Biochemist: The target is bacterial 2-amino-4-hydroxy-6-hydroxymethyldihydropteridine pyrophosphokinase.

Target sequence: MPRAAIALGSNLDDRKKNLDEAARLLQTVGEVTNISSWIETDPVGYTDQPKFLNGVAILETELKPWDLMQALLNIEHLMGRDRSGGIPKGPRLIDMDILLYDGEIVQKHDLTIPHPELANRAFVLEPLAQVAGDWVEPKSGSTVRQLLEKLTANIEAAS

Starting minibinder: QEKYKETKALLKEAIKYFKRRIKKYDKKKDLSEDERRDRRFLKKFLKLLKRRLRRVERAEAEQ

A model of the two together, with the target as the first chain:
Amino acid sequence: MPRAAIALGSNLDDRKKNLDEAARLLQTVGEVTNISSWIETDPVGYTDQPKFLNGVAILETELKPWDLMQALLNIEHLMGRDRSGGIPKGPRLIDMDILLYDGEIVQKHDLTIPHPELANRAFVLEPLAQVAGDWVEPKSGSTVRQLLEKLTANIEAAS
Amino acid sequence: QEKYKETKALLKEAIKYFKRRIKKYDKKKDLSEDERRDRRFLKKFLKLLKRRLRRVERAEAEQ
């Protein structure tokens, strides 16, 4: 059964409750086998925004990558149903992205796997390493743990 | 046991919600291209949820 790593993030309302609910709702589309801790992070950029909680869930699923992406969007919509009032681009309680899908490389208009920012985001690699540190990223051939070490070294060299 | 009960409840809630979303599209006179695509995916997704609910129910019964 295919295995996917799903990034989860929330910076609205009760962030922990949102992440916990999203992880539970992932059970509708597969088996959630591991969940990282939730890590508080600063938002990207310098605008005045609430801090995020971020984490990663490992999902065993029969859904192929495109269908999984659509299912995640539908779960996000379900969770935000009381806030949206029908606004298509309104704020979301939860953001979910596919980081990895087994050893597959997918490059389509609306879907890129591995996630294009995977190697550049500590708030993704840290929780991913907690639950899948030995998982090999197929483009580089590096493990998640090695990607995190490389990112940390690059940040230190640039400072 | 507890895992099966929670998963069934989540699936039933999701099925109800997505049925209602599909019905909202069915009431509209004209759908945009994006809306037609979303309606097709929702129907596919609803079938998947129902199939998974049946599998969970079978697995529970085999316990």
């Amino acid at each position: 059964m295919p295995r996917a790593a799903i990034a989860l993030g929330s910076n609205l309302d009760d962030r922990k409750k949102n992440l916990d609910e999203a992880a539970r709702l992932l059970q509708t589309v597969g088996e959630v086998t591991n969940i990282s801790s939730w890590i508080e992070t600063d938002p990207v950029g310098y605008t005045d925004q609430p801090k995020f909680l971020n984490g990663v869930a490992i999902l065993e699923t029969e859904l192929k990558p495109w269908d999984l992406m659509q299912a995640l969007l539908n779960i996000e919509h379900l969770m935000g149903r009381d806030r949206s009032g029908g606004i298509p681009k309104g704020p979301r309680l939860i953001d979910m992205d596919i980081l990895l899908y087994d050893g597959e490389i997918v490059q389509k208009h609306d879907l890129t796997i591995p996630h294009p920012e995977l190697a550049n985001r500590a708030f993704v690699l840290e929780p991913l390493a907690q639950v899948a540190g030995d998982w090999v990223e197929p483009k580089s051939g590096s493990t998640v743990r090695q990607l995190l070490e490389k990112l940390t070294a690059n940040i230190e060299a640039a400072s | 046991q507890e895992k099966y009960k929670e998963t069934k409840a989540l699936l039933k809630e999701a099925i109800k919600y997505f049925k209602r979303r599909i019905k909202k599209y069915d009431k509209k006179k004209d759908l945009s291209e994006d809306e037609r695509r979303d309606r097709r995916f929702l129907k596919k997704f609803l079938k998947l949820l129902k199939r998974r609910l049946r599998r969970v129910e079978r697995a529970e019964a085999e316990q």

Structural biologist: All the structures and changes in binding we discuss are predictions rather than measurements.

Biochemist: What does Y17F do in the binder's first helix?

Structural biologist: Tyr17 hydrogen-bonds to the target's His77 and lies against Leu78 and Arg81. The calculation shows no real preference, so the baseline stays. Phe17 rests on His77 and Leu78, suggesting that the ring matters more than the hydroxyl.

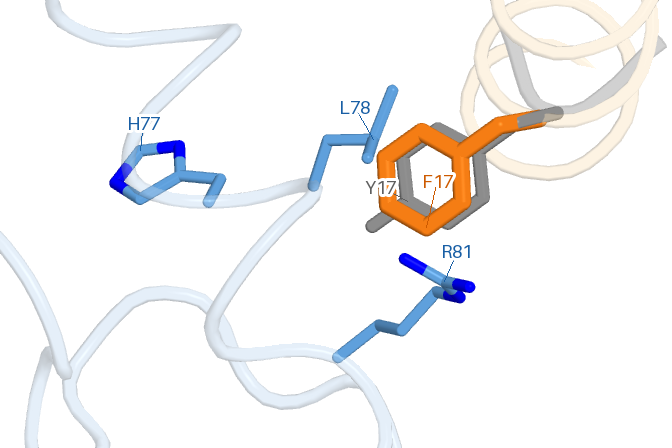
Y17F beside target His77, Leu78 and Arg81, with the old side chain gray, the new one orange and target residues blue. Dashes in these pictures mark polar contacts in a single prediction; only those that persist from model to model count as bonds in the text.

Biochemist: And L11N, in the same helix?

Structural biologist: Leu11 sits against the target's Thr28. The mutation is expected to reduce affinity and is dropped. The mutant cannot be placed reliably, but a polar amide probably replaces that nonpolar contact poorly.

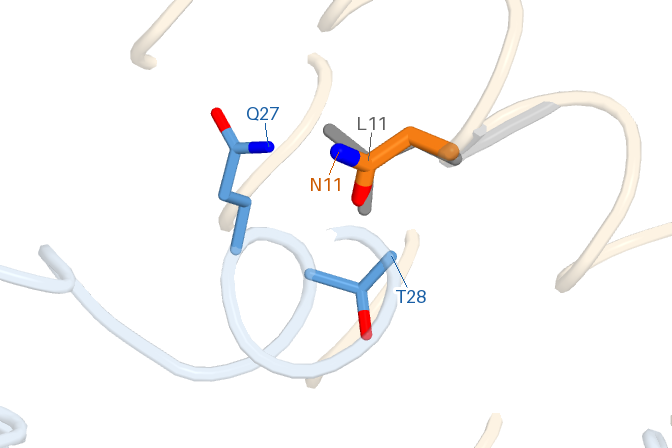
L11N overlaid on the baseline pose, near target Gln27 and Thr28.

Biochemist: What about F41L, in the second helix?

Structural biologist: Phe41 lies across the target's Asp67 and Gln70. Leucine is disfavored by the calculation, so phenylalanine stays. The mutant's pose is uncertain, though a broad ring may cover this helical surface better.

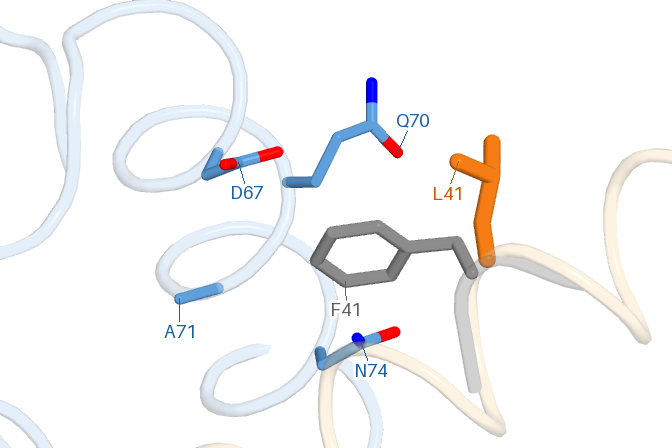
F41L overlaid on the baseline pose, near target Asp67, Gln70, Ala71 and Asn74.

Biochemist: How does D38T fare?

Structural biologist: Asp38, in the second helix, only grazes the target's Asn74. Threonine is expected to reduce affinity and is not kept. No dependable pose emerges, and so faint an original contact does not explain the result.

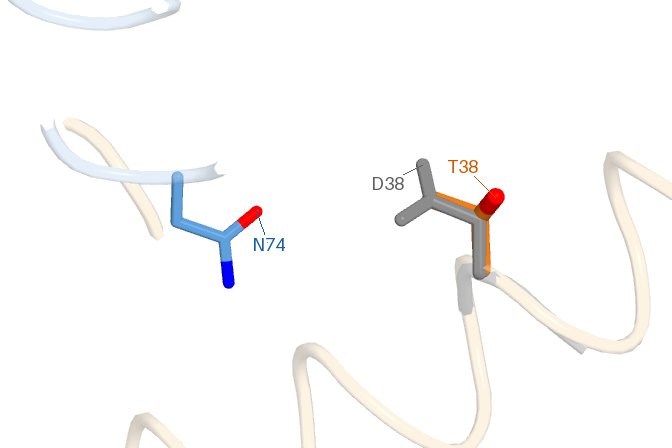
D38T overlaid on the baseline pose, near target Asn74.

Biochemist: What happens with L10F?

Structural biologist: Leu10, in the first helix, leans on the target's Arg24. The calculation disfavors the mutant, leaving the baseline unchanged. Its contacts cannot be assigned with confidence, but the ring may be too bulky here.

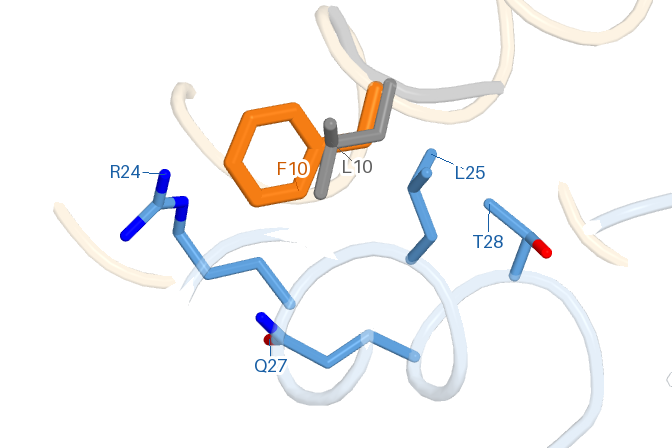
L10F overlaid on the baseline pose, near target Arg24, Leu25, Gln27 and Thr28.

Biochemist: And R52L, in the second helix?

Structural biologist: Arg52 hydrogen-bonds to the target backbone at Gln27, Thr28 and Gly30, rests on Thr28 and Gly30, and forms a salt bridge with Glu31. Leucine is expected to reduce affinity, so arginine stays. The new arrangement is unclear, but a hydrocarbon side chain cannot supply those polar interactions.

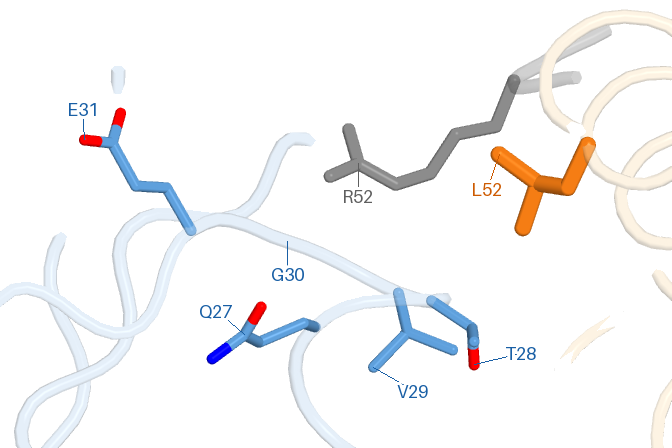
R52L beside the target stretch from Gln27 to Glu31.

Biochemist: What does L10R do?

Structural biologist: It replaces the leucine touching the target's Arg24. The mutation is disfavored and set aside, with no trustworthy pose. Charge repulsion could contribute, although the phenylalanine result suggests that this site also prefers something leucine-sized.

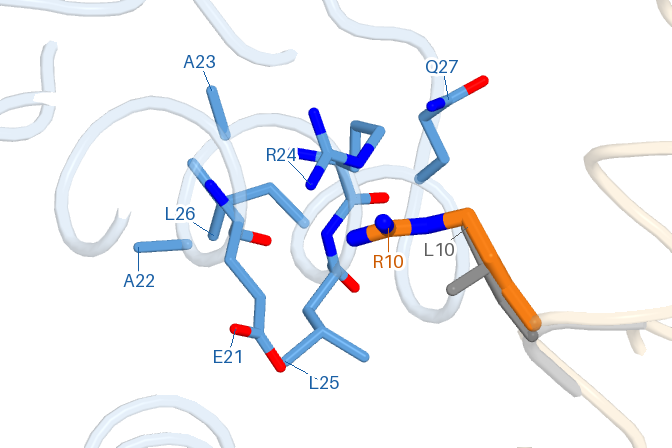
L10R overlaid on the baseline pose, near target residues Glu21 to Gln27.

Biochemist: How about F18T, in the first helix?

Structural biologist: Phe18 presses against the target's Asn74. This mutation is expected to enhance affinity and joins the baseline. Thr18 hydrogen-bonds to Asn74, whose amide plausibly suits a small polar partner. Elsewhere, the binder's Leu10, Tyr17 and Arg37 gain packing with the target's Leu25, His77 and Trp66, respectively, which may also help.

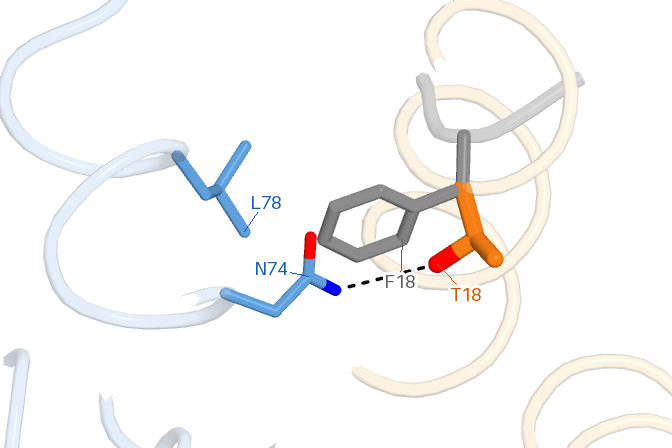
F18T beside target Asn74 and Leu78.

Biochemist: What is the prediction for R52Y?

Structural biologist: In this baseline, Arg52 bonds to the target backbone at Gln27, Thr28 and Gly30 and lies against Gly30. Tyrosine is strongly disfavored and is not adopted. The pose is unresolved, but one hydroxyl on a rigid ring is unlikely to reproduce arginine's spread of hydrogen bonds.

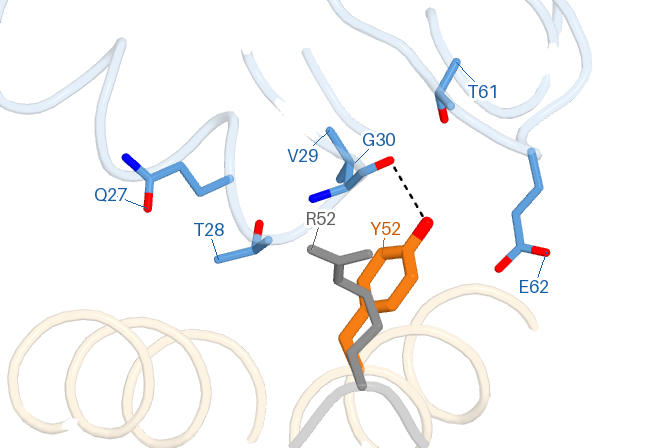
R52Y beside target residues Gln27 to Gly30, Thr61 and Glu62.

Biochemist: And R52T?

Structural biologist: It replaces the same backbone-binding arginine. Affinity is expected to fall sharply, so the baseline holds. Again there is no reliable placement. Threonine is probably too short, and like leucine and tyrosine it lacks the guanidinium group that can engage several backbone carbonyls at once.

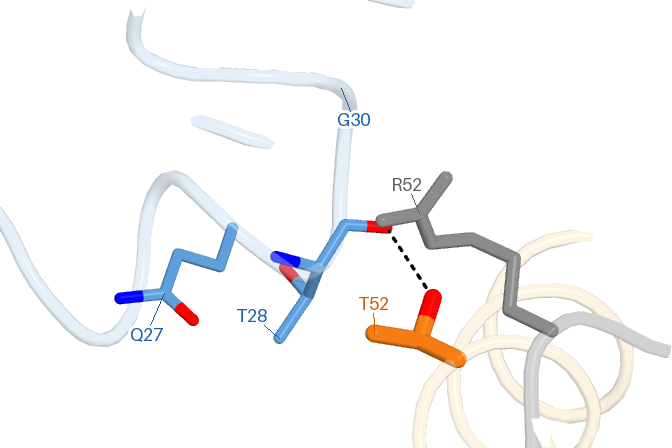
R52T beside target Gln27, Thr28 and Gly30.

Biochemist: What about A14V, in the first helix?

Structural biologist: Ala14 touches the target's Thr28. Valine is expected to enhance affinity greatly and is carried forward. It meets the same threonine, and its extra methyl groups may fill spare space. The binder's Tyr17 also gains a hydrogen bond to the backbone of target His77 while losing contact with Arg81. The contacts alone do not explain the size of the gain.

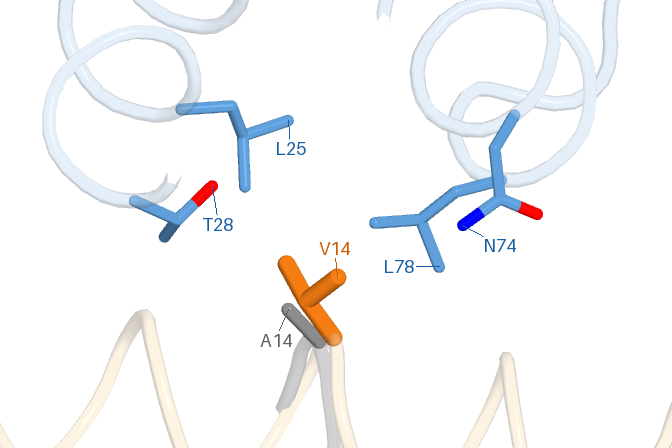
A14V among target Leu25, Thr28, Asn74 and Leu78.

Biochemist: What does L48F do in the second helix?

Structural biologist: Leu48 rests on the target's Leu63. The calculation favors phenylalanine, and this mutant becomes the baseline. Phe48 keeps the Leu63 contact and also reaches the target's Val29, so the larger ring probably covers more of this hydrophobic patch.

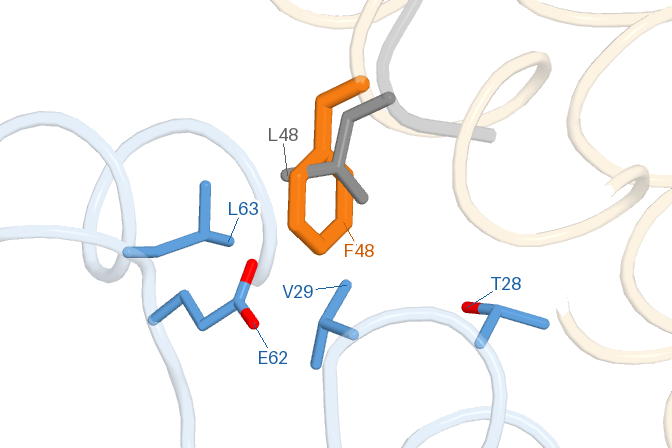
L48F beside target Thr28, Val29, Glu62 and Leu63.

Biochemist: How does Y17F behave in this background?

Structural biologist: Tyr17 now lies against the target's Asn74, His77 and Leu78 and hydrogen-bonds to the His77 backbone. Expected affinity is essentially unchanged, and tyrosine stays. Phe17 preserves the packing without the hydrogen bond, again pointing to the ring as the useful part.

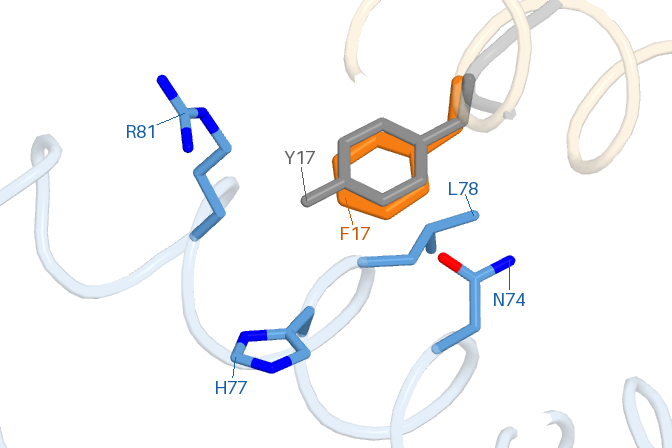
Y17F beside target Asn74, His77, Leu78 and Arg81.

Biochemist: And T7V, in the first helix?

Structural biologist: Thr7 hydrogen-bonds to the target's Gln27. Valine is neither favored nor disfavored, so the baseline stands. Val7 nestles against Gln27, while the binder's Phe41 loses touch with target Trp66. A similarly shaped side chain seems sufficient without the hydroxyl.

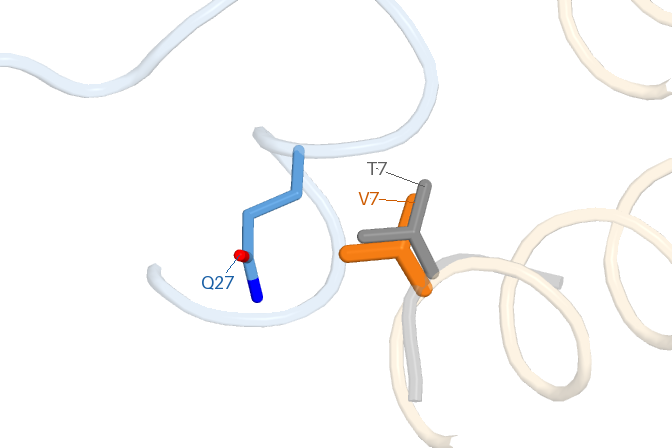
T7V beside target Gln27.

Biochemist: What happens with K44F?

Structural biologist: Lys44, in the second helix, forms a salt bridge with the target's Asp67. Little change in affinity is expected, and lysine is retained. Phe44 lies against the target's Leu63 and Asp67, and the binder's Leu49 gains contact with target Thr28. The added packing may offset the lost charge pair.

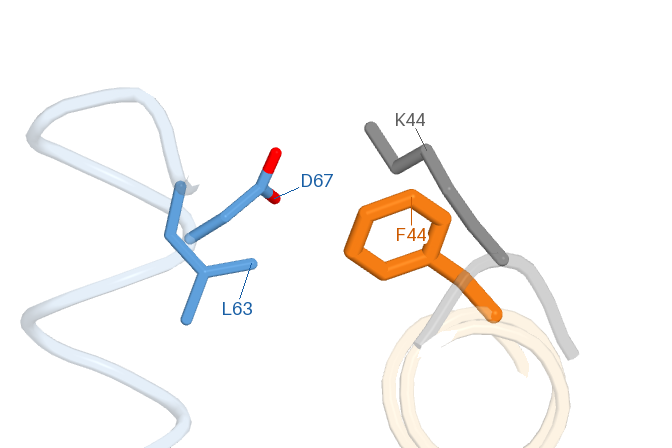
K44F beside target Leu63 and Asp67.

Biochemist: How about T18L?

Structural biologist: Thr18 hydrogen-bonds to the target's Asn74. Leucine is expected to reduce affinity, so threonine stays. Leu18 only brushes Asn74. Elsewhere, binder Leu10, Tyr17 and Phe45 gain contacts with target Gln27, His77 and Asn74, respectively, while binder Phe41 loses target Trp66. Leucine, like the original phenylalanine, cannot hydrogen-bond through its side chain, which may explain why both trail threonine.

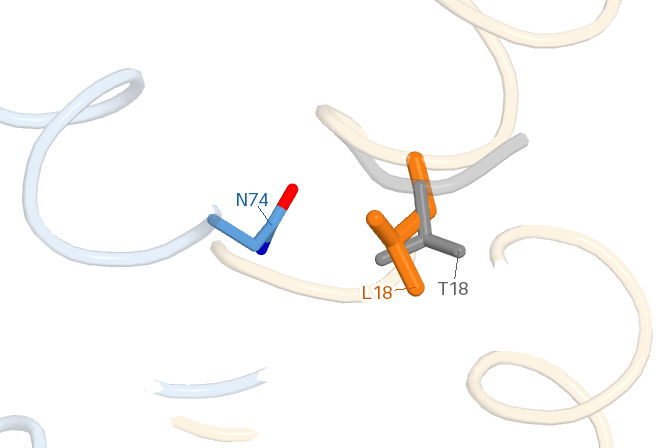
T18L beside target Asn74.

Biochemist: Which design comes out best overall?

Structural biologist: The one combining A14V, F18T and L48F. The calculation strongly favors it over the start, and its interface is predicted with confidence.

Final sequence: QEKYKETKALLKEVIKYTKRRIKKYDKKKDLSEDERRDRRFLKKFLKFLKRRLRRVERAEAEQ

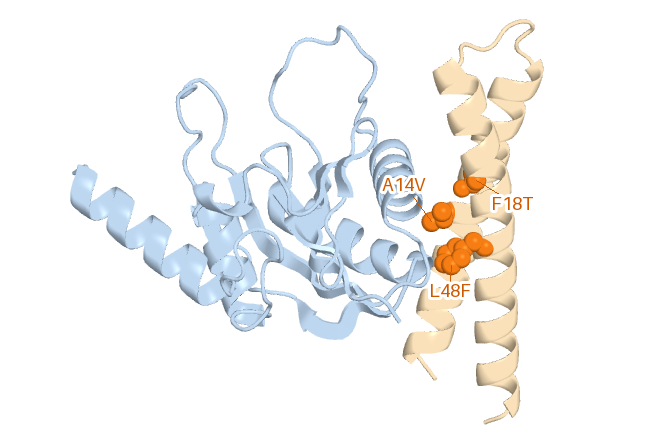
The final complex, with the target pale blue, the binder pale orange and side chains that differ from the start as orange spheres.

Biochemist: So what does this target want from a binder?

Structural biologist: On the binder's first helix, the predictions favor compact nonpolar side chains: Leu10 against the target's Arg24 and Leu25, and Leu11 and Val14 against Thr28. They favor a small hydrogen-bonding residue at 18, facing target Asn74. At 17, either tyrosine or phenylalanine serves beside target His77 and Leu78.

On the second helix, they favor Phe41 over the target surface from Trp66 to Ala71, Phe48 over Val29 and Leu63, and especially Arg52 against the backbone at Gln27, Thr28 and Gly30. The binder's Phe45 and its Arg55 salt bridge to target Glu62 also contribute contacts, though neither is tested. Positions 7 and 44 tolerate the nonpolar replacements tried.

The predictions argue against replacing the binder's Arg52, adding bulk or positive charge at 10, putting asparagine at 11, using large hydrophobic residues at 18, or swapping in threonine at 38 or leucine at 41.